The binder covered a surface made mostly of β-strands on a lipoprotein from Flavobacteriia, where exposed hydrophobic side chains lay among charged ones and backbone groups were open to hydrogen bonding. All structures and outcomes described here were computed, and none was tested by experiment.

Target sequence, possibly one domain of the protein: MKKWASLLVVAVSLAACSAPKATISQKSATQYSAVVTKAANQYMEVVDVQLTDGAQWASGSFRLTDESGKRTILNPKGYAAFGIQIVTPALAFAPNQALISYRLEEEGAVKSMLLSLQGLPAPVEANARPTLAE

Starting minibinder, 94 residues: MKILFPYAIFASDEDDGDNIEVLEENLEEIDFDPDDEDDVQAVIERMKEVGKRNNMTVKSKFEKELGKLRVAFIDKDGDEVIHHNVRFRPPKIQ

Backbone model:
Amino acid sequence: MKKWASLLVVAVSLAACSAPKATISQKSATQYSAVVTKAANQYMEVVDVQLTDGAQWASGSFRLTDESGKRTILNPKGYAAFGIQIVTPALAFAPNQALISYRLEEEGAVKSMLLSLQGLPAPVEANARPTLAE
Amino acid sequence: MKILFPYAIFASDEDDGDNIEVLEENLEEIDFDPDDEDDVQAVIERMKEVGKRNNMTVKSKFEKELGKLRVAFIDKDGDEVIHHNVRFRPPKIQ
């Protein structure tokens, strides 16, 4: 009986370590980059990436890449790590979080990760600093 | 109802993957009734026009239960895919 209970604890711990994880950085006012890690052969479909300040929301246009960000991939299966490049128009609000919506099975339930943005290079007055000095 | 219709078509520099060039972008509000199939089709046709002028084909799926229209812009060779969602309901965070 004691040995049987110990096996249950081990099995639960292993199942909890299989969830995908991600980080996301803001590169500019309109550009974001995420890295996702998961089990290499785990099916994953990225459904949406949304920027938010807690009140307002906007979906970004995105593409999936290898971990380096240089090559587009079509399917995260086979990648223990992959990238997401996200681009928006200039938003009317300053996001501080992103929501990645995803599936772990074809046609499965939609899950989400709510992430804090890192590396926030958003200028206070974007209109006051044009790069063209003509 | 009014919904936001933002999108960006972009490409990365082949020599420097961190350089992203925005080819086209939009940020506007549109009137949209998700129960009106003509409104859904009009947004799909508008996305196809965006794709066409950027040399991309468009695939779409109306995911009404998720509160969105899913769009993929696919280049001629199928090597580049830009995903976008036109949302008419906020996501449920679970």
């Amino acid at each position: 009986m004691k040995k049987w209970a110990s096996l249950l604890v081990v099995a639960v711990s292993l199942a909890a370590c299989s969830a995908p994880k991600a980080t996301i950085s803001q590169k500019s006012a309109t550009q974001y980059s995420a890295v996702v890690t998961k089990a290499a052969n785990q099916y994953m479909e990225v459904v949406d990436v949304q920027l938010t300040d807690g009140a307002q929301w906007a979906s970004g246009s995105f593409r999936l890449t290898d971990e380096s960000g240089k090559r587009t991939i079509l399917n995260p299966k086979g990648y223990a790590a992959f990238g997401i490049q996200i681009v928006t128009p200039a938003l009317a609000f300053a996001p501080n979080q992103a929501l990645i919506s995803y599936r772990l099975e074809e046609e499965g339930a939609v899950k989400s990760m709510l992430l804090s943005l890192q590396g926030l290079p958003a200028p206070v007055e974007a209109n006051a600093r044009p790069t063209l000095a003509e | 109802m009014k919904i936001l219709f933002p999108y960006a078509i972009f490409a990365s520099d082949e020599d420097d993957g961190d350089n992203i060039e925005v080819l086209e972008e939009n940020l506007e509000e549109i009137d949209f009734d998700p129960d009106d199939e003509d409104d859904v089709q009009a947004v799909i046709e508008r996305m196809k026009e965006v794709g066409k002028r950027n040399n991309m084909t468009v695939k779409s799926k109306f995911e009404k239960e998720l509160g969105k229209l899913r769009v993929a812009f696919i280049d001629k060779d199928g090597d580049e895919v830009i995903h976008h969602n036109v949302r008419f309901r906020p996501p449920k965070i679970q």

Each mutant was made from and compared with the reference, the best design up to that point. Residues belong to the binder unless identified as the target's.

Mutant 1 combined p.Phe10Trp and p.Ile93Phe. Phe10, in strand 1, had rested on target Ser61, Phe62, Arg63 and Val87, and loop residue Ile93 on target Trp57 and Leu99. Computed binding was essentially unchanged, so the starting design remained the reference. Both larger side chains kept those partners, and Trp10 hydrogen-bonded to target Gln85, suggesting room for extra bulk but little reward.

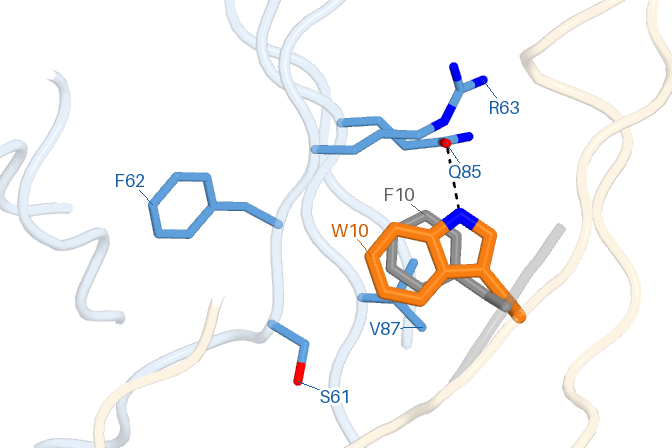
The p.Phe10Trp swap, with the old side chain gray, the new one orange, and target Ser61, Phe62, Arg63, Gln85 and Val87 blue. The close-ups each come from a single predicted structure, whose polar contacts are dashed; some don't hold up in repeat predictions, and the text doesn't count them.

Mutant 2 carried p.Glu63Pro in strand 3 and p.Ile82Glu in strand 5. Glu63 had grazed target Arg103, and Ile82 target Ser61 and Phe62. The modelled interface deteriorated sharply. The binder could not be placed reliably; proline, lacking an amide hydrogen, may have disrupted its strand, or glutamate may have suited the aromatic neighbourhood poorly.

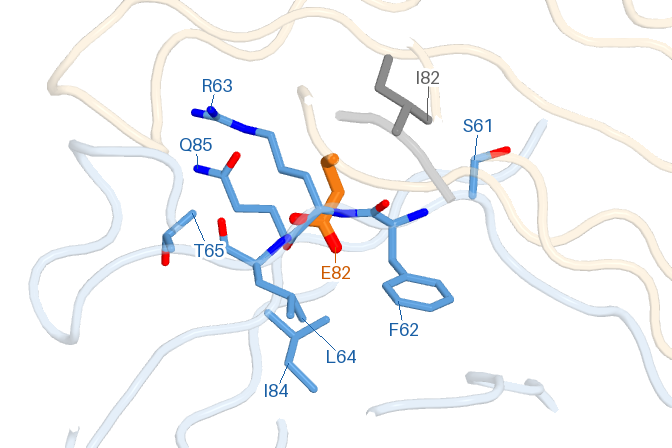
The p.Ile82Glu swap, laid onto the earlier pose, near target Ser61, Phe62 and Arg63.

Mutant 3 paired p.Asn26Arg in strand 2 with p.Glu63Gly, at positions that had brushed target Pro89 and Arg103, respectively. It scored far below the reference. No dependable binding mode emerged, so contacts offered no explanation, although flexible glycine could have destabilized strand 3.

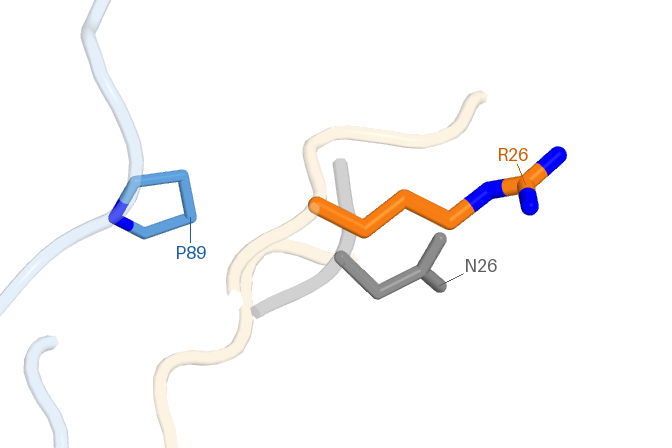
The p.Asn26Arg swap beside target Pro89.

In mutant 4, p.Phe10Gln replaced the ring in strand 1, and p.Glu80Val replaced a loop residue bonded to target Arg63 and Thr72. Computed binding went down. Gln10 hydrogen-bonded to target Arg63 and Gln85 but left target Ser61 and Phe62, while Val80 only skimmed target Leu74. Lost aromatic packing seemed the likelier cause, since mutant 1 had shed the Glu80 bonds without penalty.

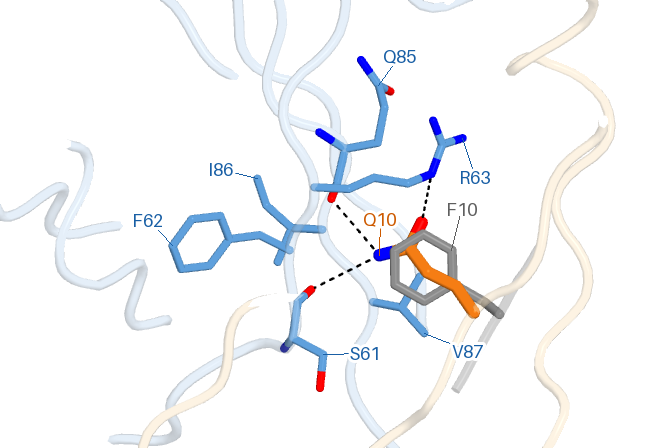
The p.Phe10Gln swap among target Ser61, Phe62, Arg63, Gln85 and Val87.

Mutant 5 introduced p.Gly17Lys and p.Lys61His. The loop backbone at Gly17 had hydrogen-bonded to target Gln85, and Lys61, in strand 3, had formed a salt bridge with target Glu107. The mutant was inferior by the score. Neither new residue held a lasting contact, and the loop may have needed glycine's conformational freedom to reach the target.

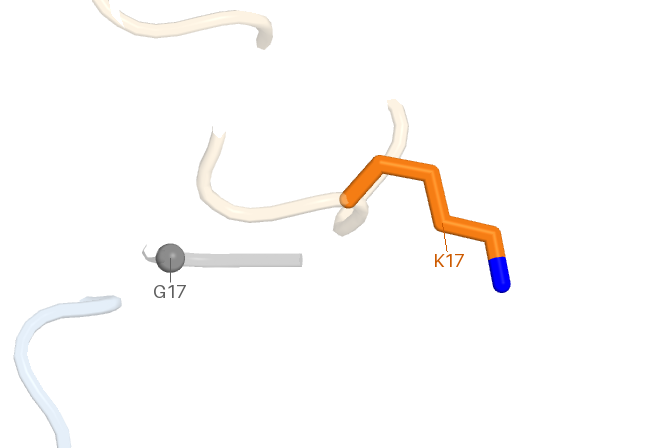
The p.Gly17Lys swap, with the old binder laid onto the new pose and no target residue near enough to draw.

Mutant 6 contained p.Ala8Val in strand 1 and p.Lys68Ile in strand 4. Ala8 had touched target Val87 and bonded through its backbone to target Ser61; Lys68 had grazed target Val47. The score held about level. Val8 kept both contacts and added target Thr88 and Pro89, while Ile68 stayed peripheral, so a small hydrophobic residue appeared acceptable at position 8.

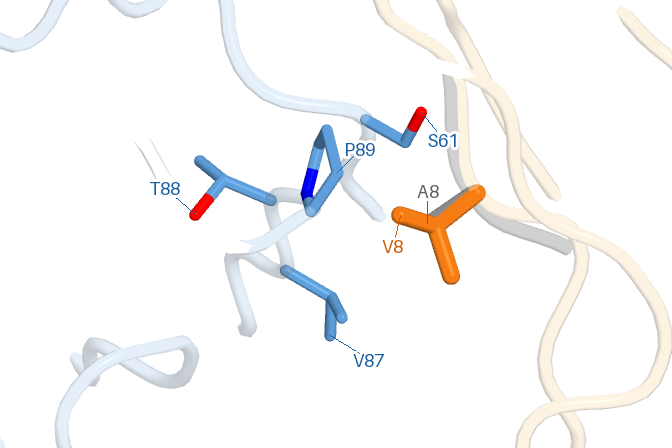
The p.Ala8Val swap with target Ser61, Val87, Thr88 and Pro89.

Mutant 7 changed the same alanine by p.Ala8Glu and added p.Arg87Lys in strand 5, where arginine had bridged to target Asp48 and lain against target Gln50. Computed binding fell steeply. Glu8 lost its hold, neighbouring Pro6 and Phe10 lost packing, and Lys87 retained only target Gln50. A charge beside hydrophobic target Val87 may have loosened strand 1, though the missing salt bridge could also have mattered.

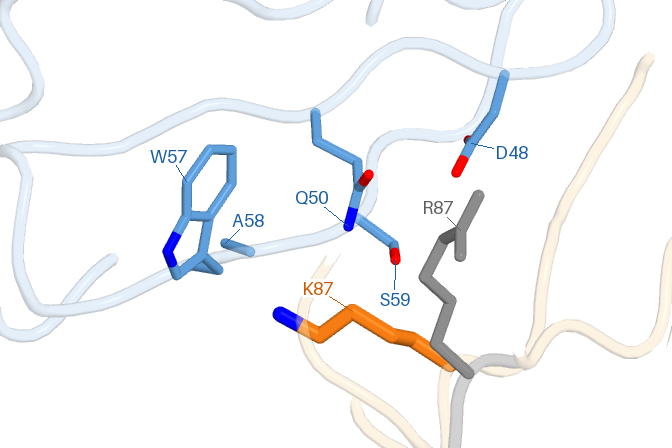
The p.Arg87Lys swap near target Asp48, Gln50 and Trp57.

Mutant 8 comprised p.Leu4Asn, at a strand 1 residue just reaching target Trp57, and p.Lys61Arg, at the partner of target Glu107. It scored alongside the reference. Asn4 made no stable contact, and Arg61 gave up the salt bridge and sat near the like charge of target Arg103. That bridge thus seemed dispensable, pointing toward the glycine swap as the problem in mutant 5.

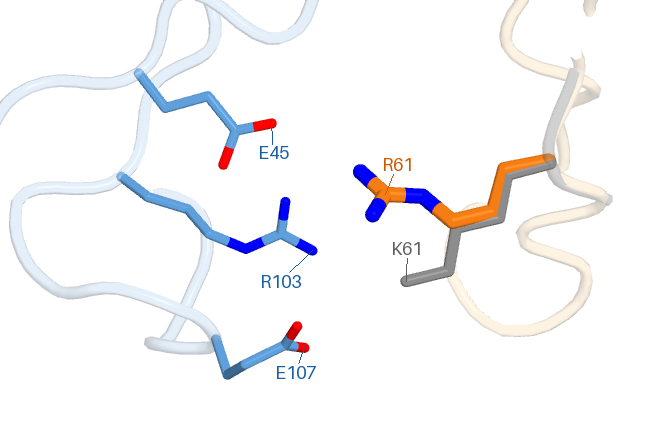
The p.Lys61Arg swap with target Glu45, Arg103 and Glu107.

Mutant 9 joined p.His83Tyr to p.Pro91Tyr. His83, in strand 5, had packed against target Phe62 and shared a backbone hydrogen bond with it; loop residue Pro91 had covered target Gln50, Trp57 and Leu99. The modelled interface neither improved nor deteriorated appreciably. Tyr83 preserved both interactions, whereas Tyr91 kept only target Leu99. The swaps may each have been neutral or may have offset one another.

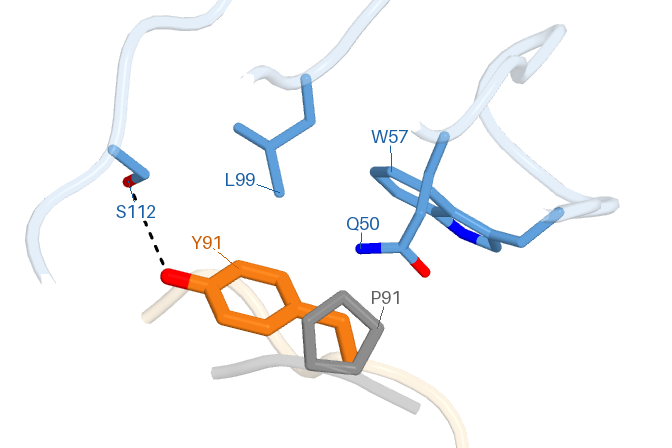
The p.Pro91Tyr swap beside target Gln50, Trp57 and Leu99.

Mutant 10 altered strand 5 through p.Val81Tyr and p.Asn85His. Val81 had leaned on target Leu74, while Asn85 had hydrogen-bonded to target Asp48 and the backbone of target Val47. The pair was expected to hurt binding greatly. Tyr81 kept its partner, but His85 lost the hydrogen bond to target Asp48, suggesting that the ring could not reproduce the amide's geometry.

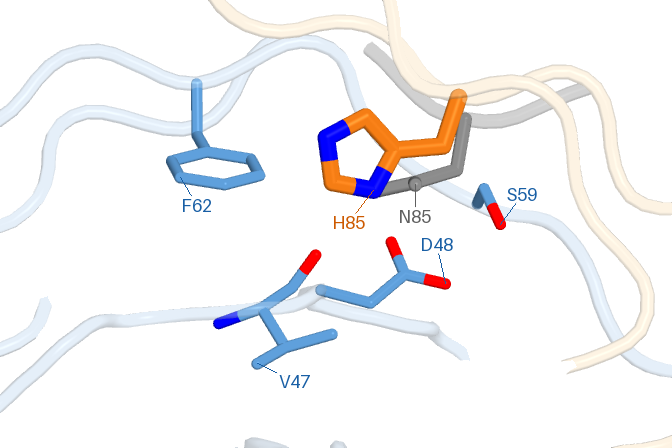
The p.Asn85His swap with target Val47, Asp48, Ser59 and Phe62.

Mutant 11 carried p.Lys68Asn, on the fringe of target Val47, and p.Pro91Glu, over the patch around target Trp57. Computed binding hardly moved. Asn68 remained marginal and Glu91 merely brushed target Gln50, while Glu63 gained a salt bridge to target Arg103. The proline's packing was apparently not essential.

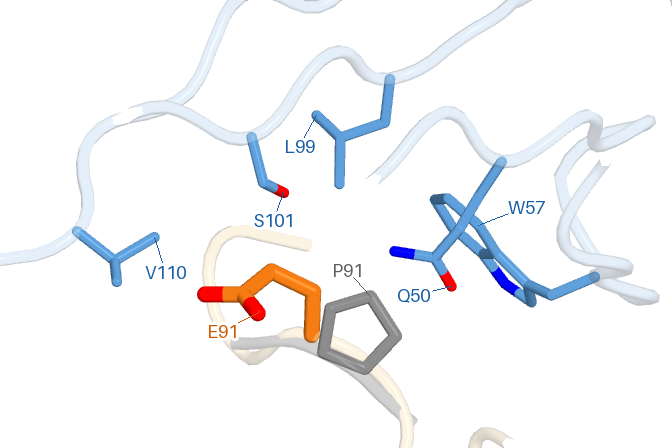
The p.Pro91Glu swap near target Gln50, Trp57 and Leu99.

Mutant 12 combined p.Val40Ile, at a helix 1 position without steady target contact, and p.His83Tyr, against target Phe62. The modelled interface improved, and this mutant became the reference, carrying both swaps forward. Tyr83 kept the histidine's contacts and Ile40 stayed off the target. Elsewhere, Glu63 bridged to target Arg103, Arg70 escaped that residue's like charge, Asp79 met target Leu74, and Glu80 lost its bonds. Ile40 may have adjusted the binder's internal packing, but neither swap was tested alone.

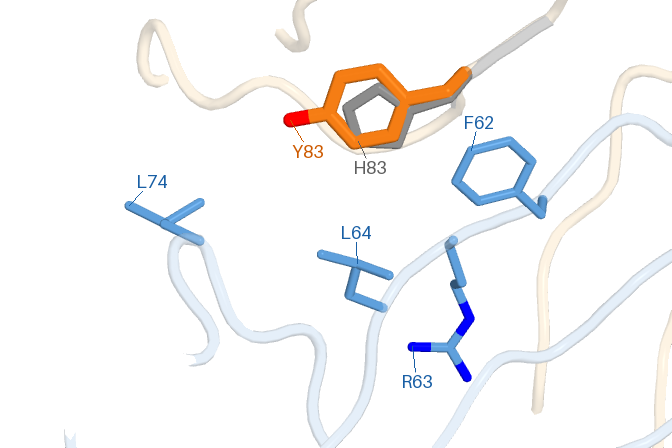
The p.His83Tyr swap among target Phe62, Arg63, Leu64 and Leu74.

In mutant 13, p.Glu63Ala replaced the partner of target Arg103, and p.Tyr83Asn the ring on target Phe62. It scored below the new reference. Ala63 made no lasting contact, while Asn83 retained the backbone bond and packing. The lost salt bridge, the smaller side chain at position 83, or both could have been responsible.

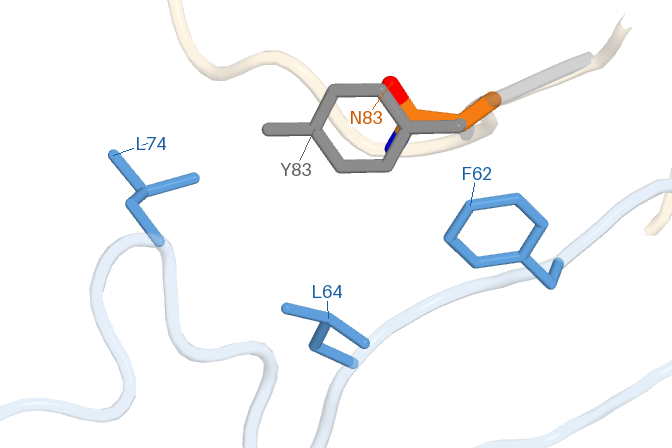
The p.Tyr83Asn swap with target Phe62, Leu64 and Leu74.

Mutant 14 introduced p.Ile82Leu and p.Gln94Thr. Ile82 had lightly touched target Ser61 and Phe62, and the backbone of terminal Gln94 had bonded to target Ser112. The mutant was equivalent by the score and was not retained. Leu82 settled more closely on its two neighbours and Thr94 let go, changes that were presumably minor or compensating.

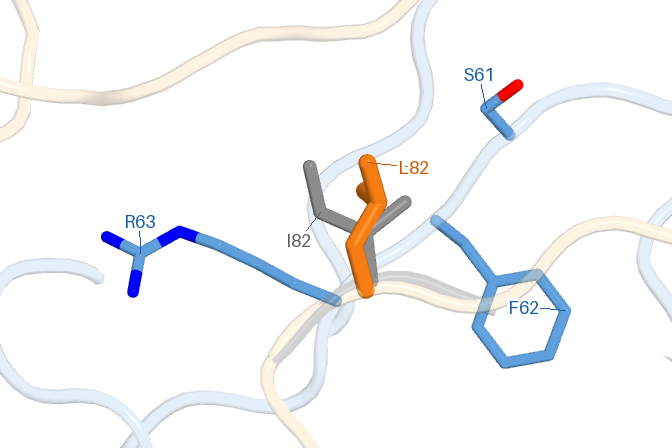
The p.Ile82Leu swap beside target Ser61, Phe62 and Arg63.

Mutant 15 paired p.Leu66Val, in a loop resting on target Val110, with p.Asn85Leu, at the amide bonded to target Val47 and Asp48. Computed binding dropped severely. The model gave no trustworthy placement. Leucine's side chain cannot form hydrogen bonds, so the result fitted the need for asparagine suggested by mutant 10, without excluding a role for Val66.

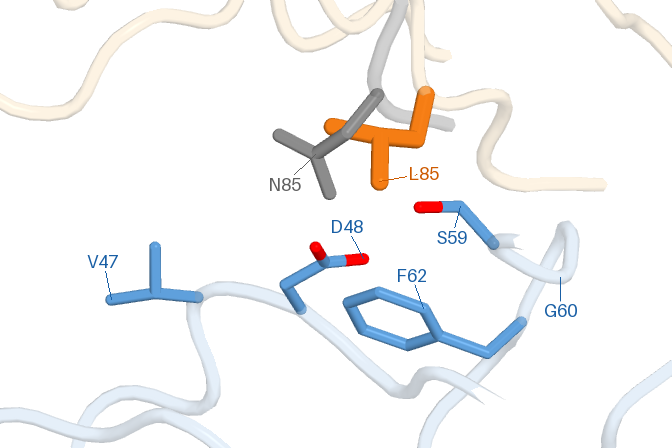
The p.Asn85Leu swap near target Val47, Asp48 and Phe62.

Mutant 16 contained p.Tyr7Arg and p.Lys68Arg. Tyr7, in strand 1, had skimmed target Ser61 and Pro89, and Lys68 target Val47. The result was far inferior by the score. The binder shifted, Arg7 held no contact, and Ala8 and Phe10 parted from target Ser61. Arg68 bonded to the backbone of target Val47 but approached target Arg103. Charge repulsion, or loss of the tyrosine's support for strand 1, may have driven the shift.

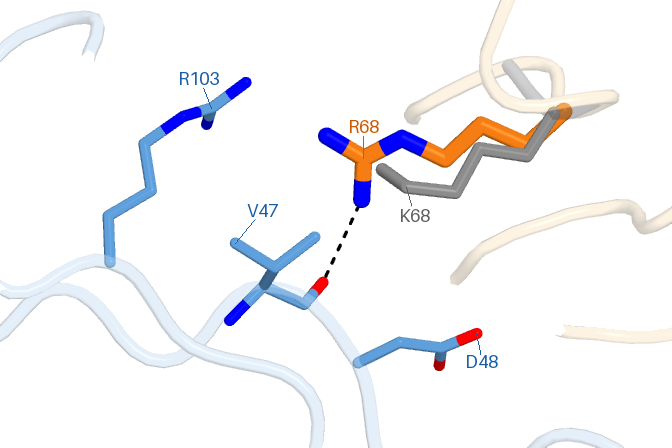
The p.Lys68Arg swap with target Val47, Asp48 and Arg103.

Mutant 17 comprised p.Pro6Ser in strand 1 and p.Met47Phe in helix 1. Pro6 had lain against target Pro89, whereas Met47 had no regular target partner. The mutant scored far above the reference and replaced it. Ser6 only grazed target Ser59 and Pro89, and Phe47 stayed off the target. However, Tyr83 now reached target Leu64, and His84 packed against target Gly60 and bonded to the backbone of target Ser61, although Arg70 lost its bridge to target Glu45. Freeing a strand of proline, repacking the core, or both may have seated strand 5 more closely.

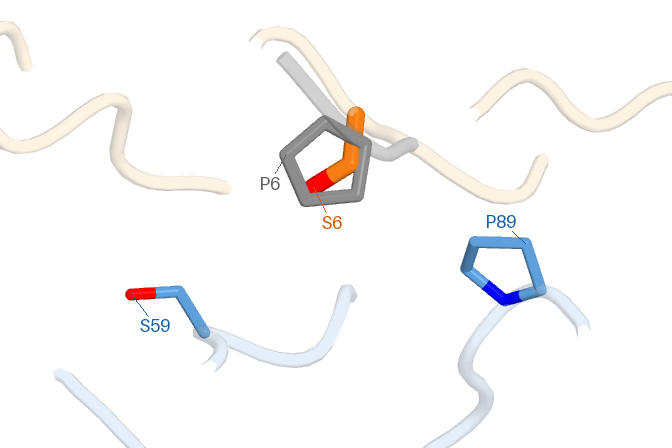
The p.Pro6Ser swap beside target Ser59 and Pro89.

Mutant 18 placed p.Glu14Pro and p.Asp16Glu in a loop where Glu14 had brushed target Lys70 and Asp16 had held no contact. Computed binding stayed much the same, and the reference stood. The new residues were equally detached, which probably explained the tolerance.

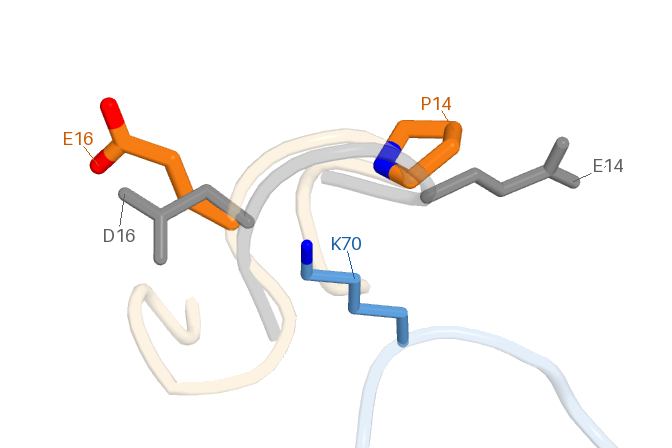
The p.Glu14Pro and p.Asp16Glu swaps near target Lys70.

The best design overall was mutant 17, which carried p.Pro6Ser, p.Val40Ile, p.Met47Phe and p.His83Tyr. It scored far above the starting design, and its interface was predicted with confidence.

Final sequence: MKILFSYAIFASDEDDGDNIEVLEENLEEIDFDPDDEDDIQAVIERFKEVGKRNNMTVKSKFEKELGKLRVAFIDKDGDEVIYHNVRFRPPKIQ

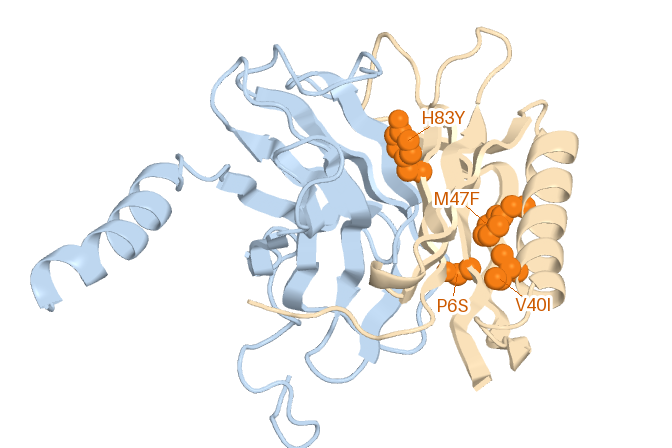
The whole final complex, with the target pale blue, the binder pale orange, and side chains that differ from the start as orange spheres.

The predictions favored a binder that engaged the stretch around target Ser61 and Phe62 with both strand 1 and strand 5. In strand 1, they preferred a small, uncharged residue at position 8 and an aromatic one at position 10, with glycine at position 17 in the following loop. In strand 5, they favored an aromatic ring at position 83, asparagine at position 85 and arginine at position 87, the last two facing target Asp48; His84 made close contacts but was never varied. Glutamate at position 63, opposite target Arg103, was also preferred, as were the combinations that brought serine to position 6 and larger hydrophobic residues to helix positions 40 and 47.

Because swaps always came in pairs, these assignments remained inferences. Changes at loop positions 14, 16, 91, 93 and 94 made little predicted difference. Those expected to hurt included a negative charge at position 8 or 82, arginine at position 7, a polar amide replacing the ring at position 10 or 83, and loss of Asn85 or Glu63, especially when proline or glycine took the glutamate's place in its strand.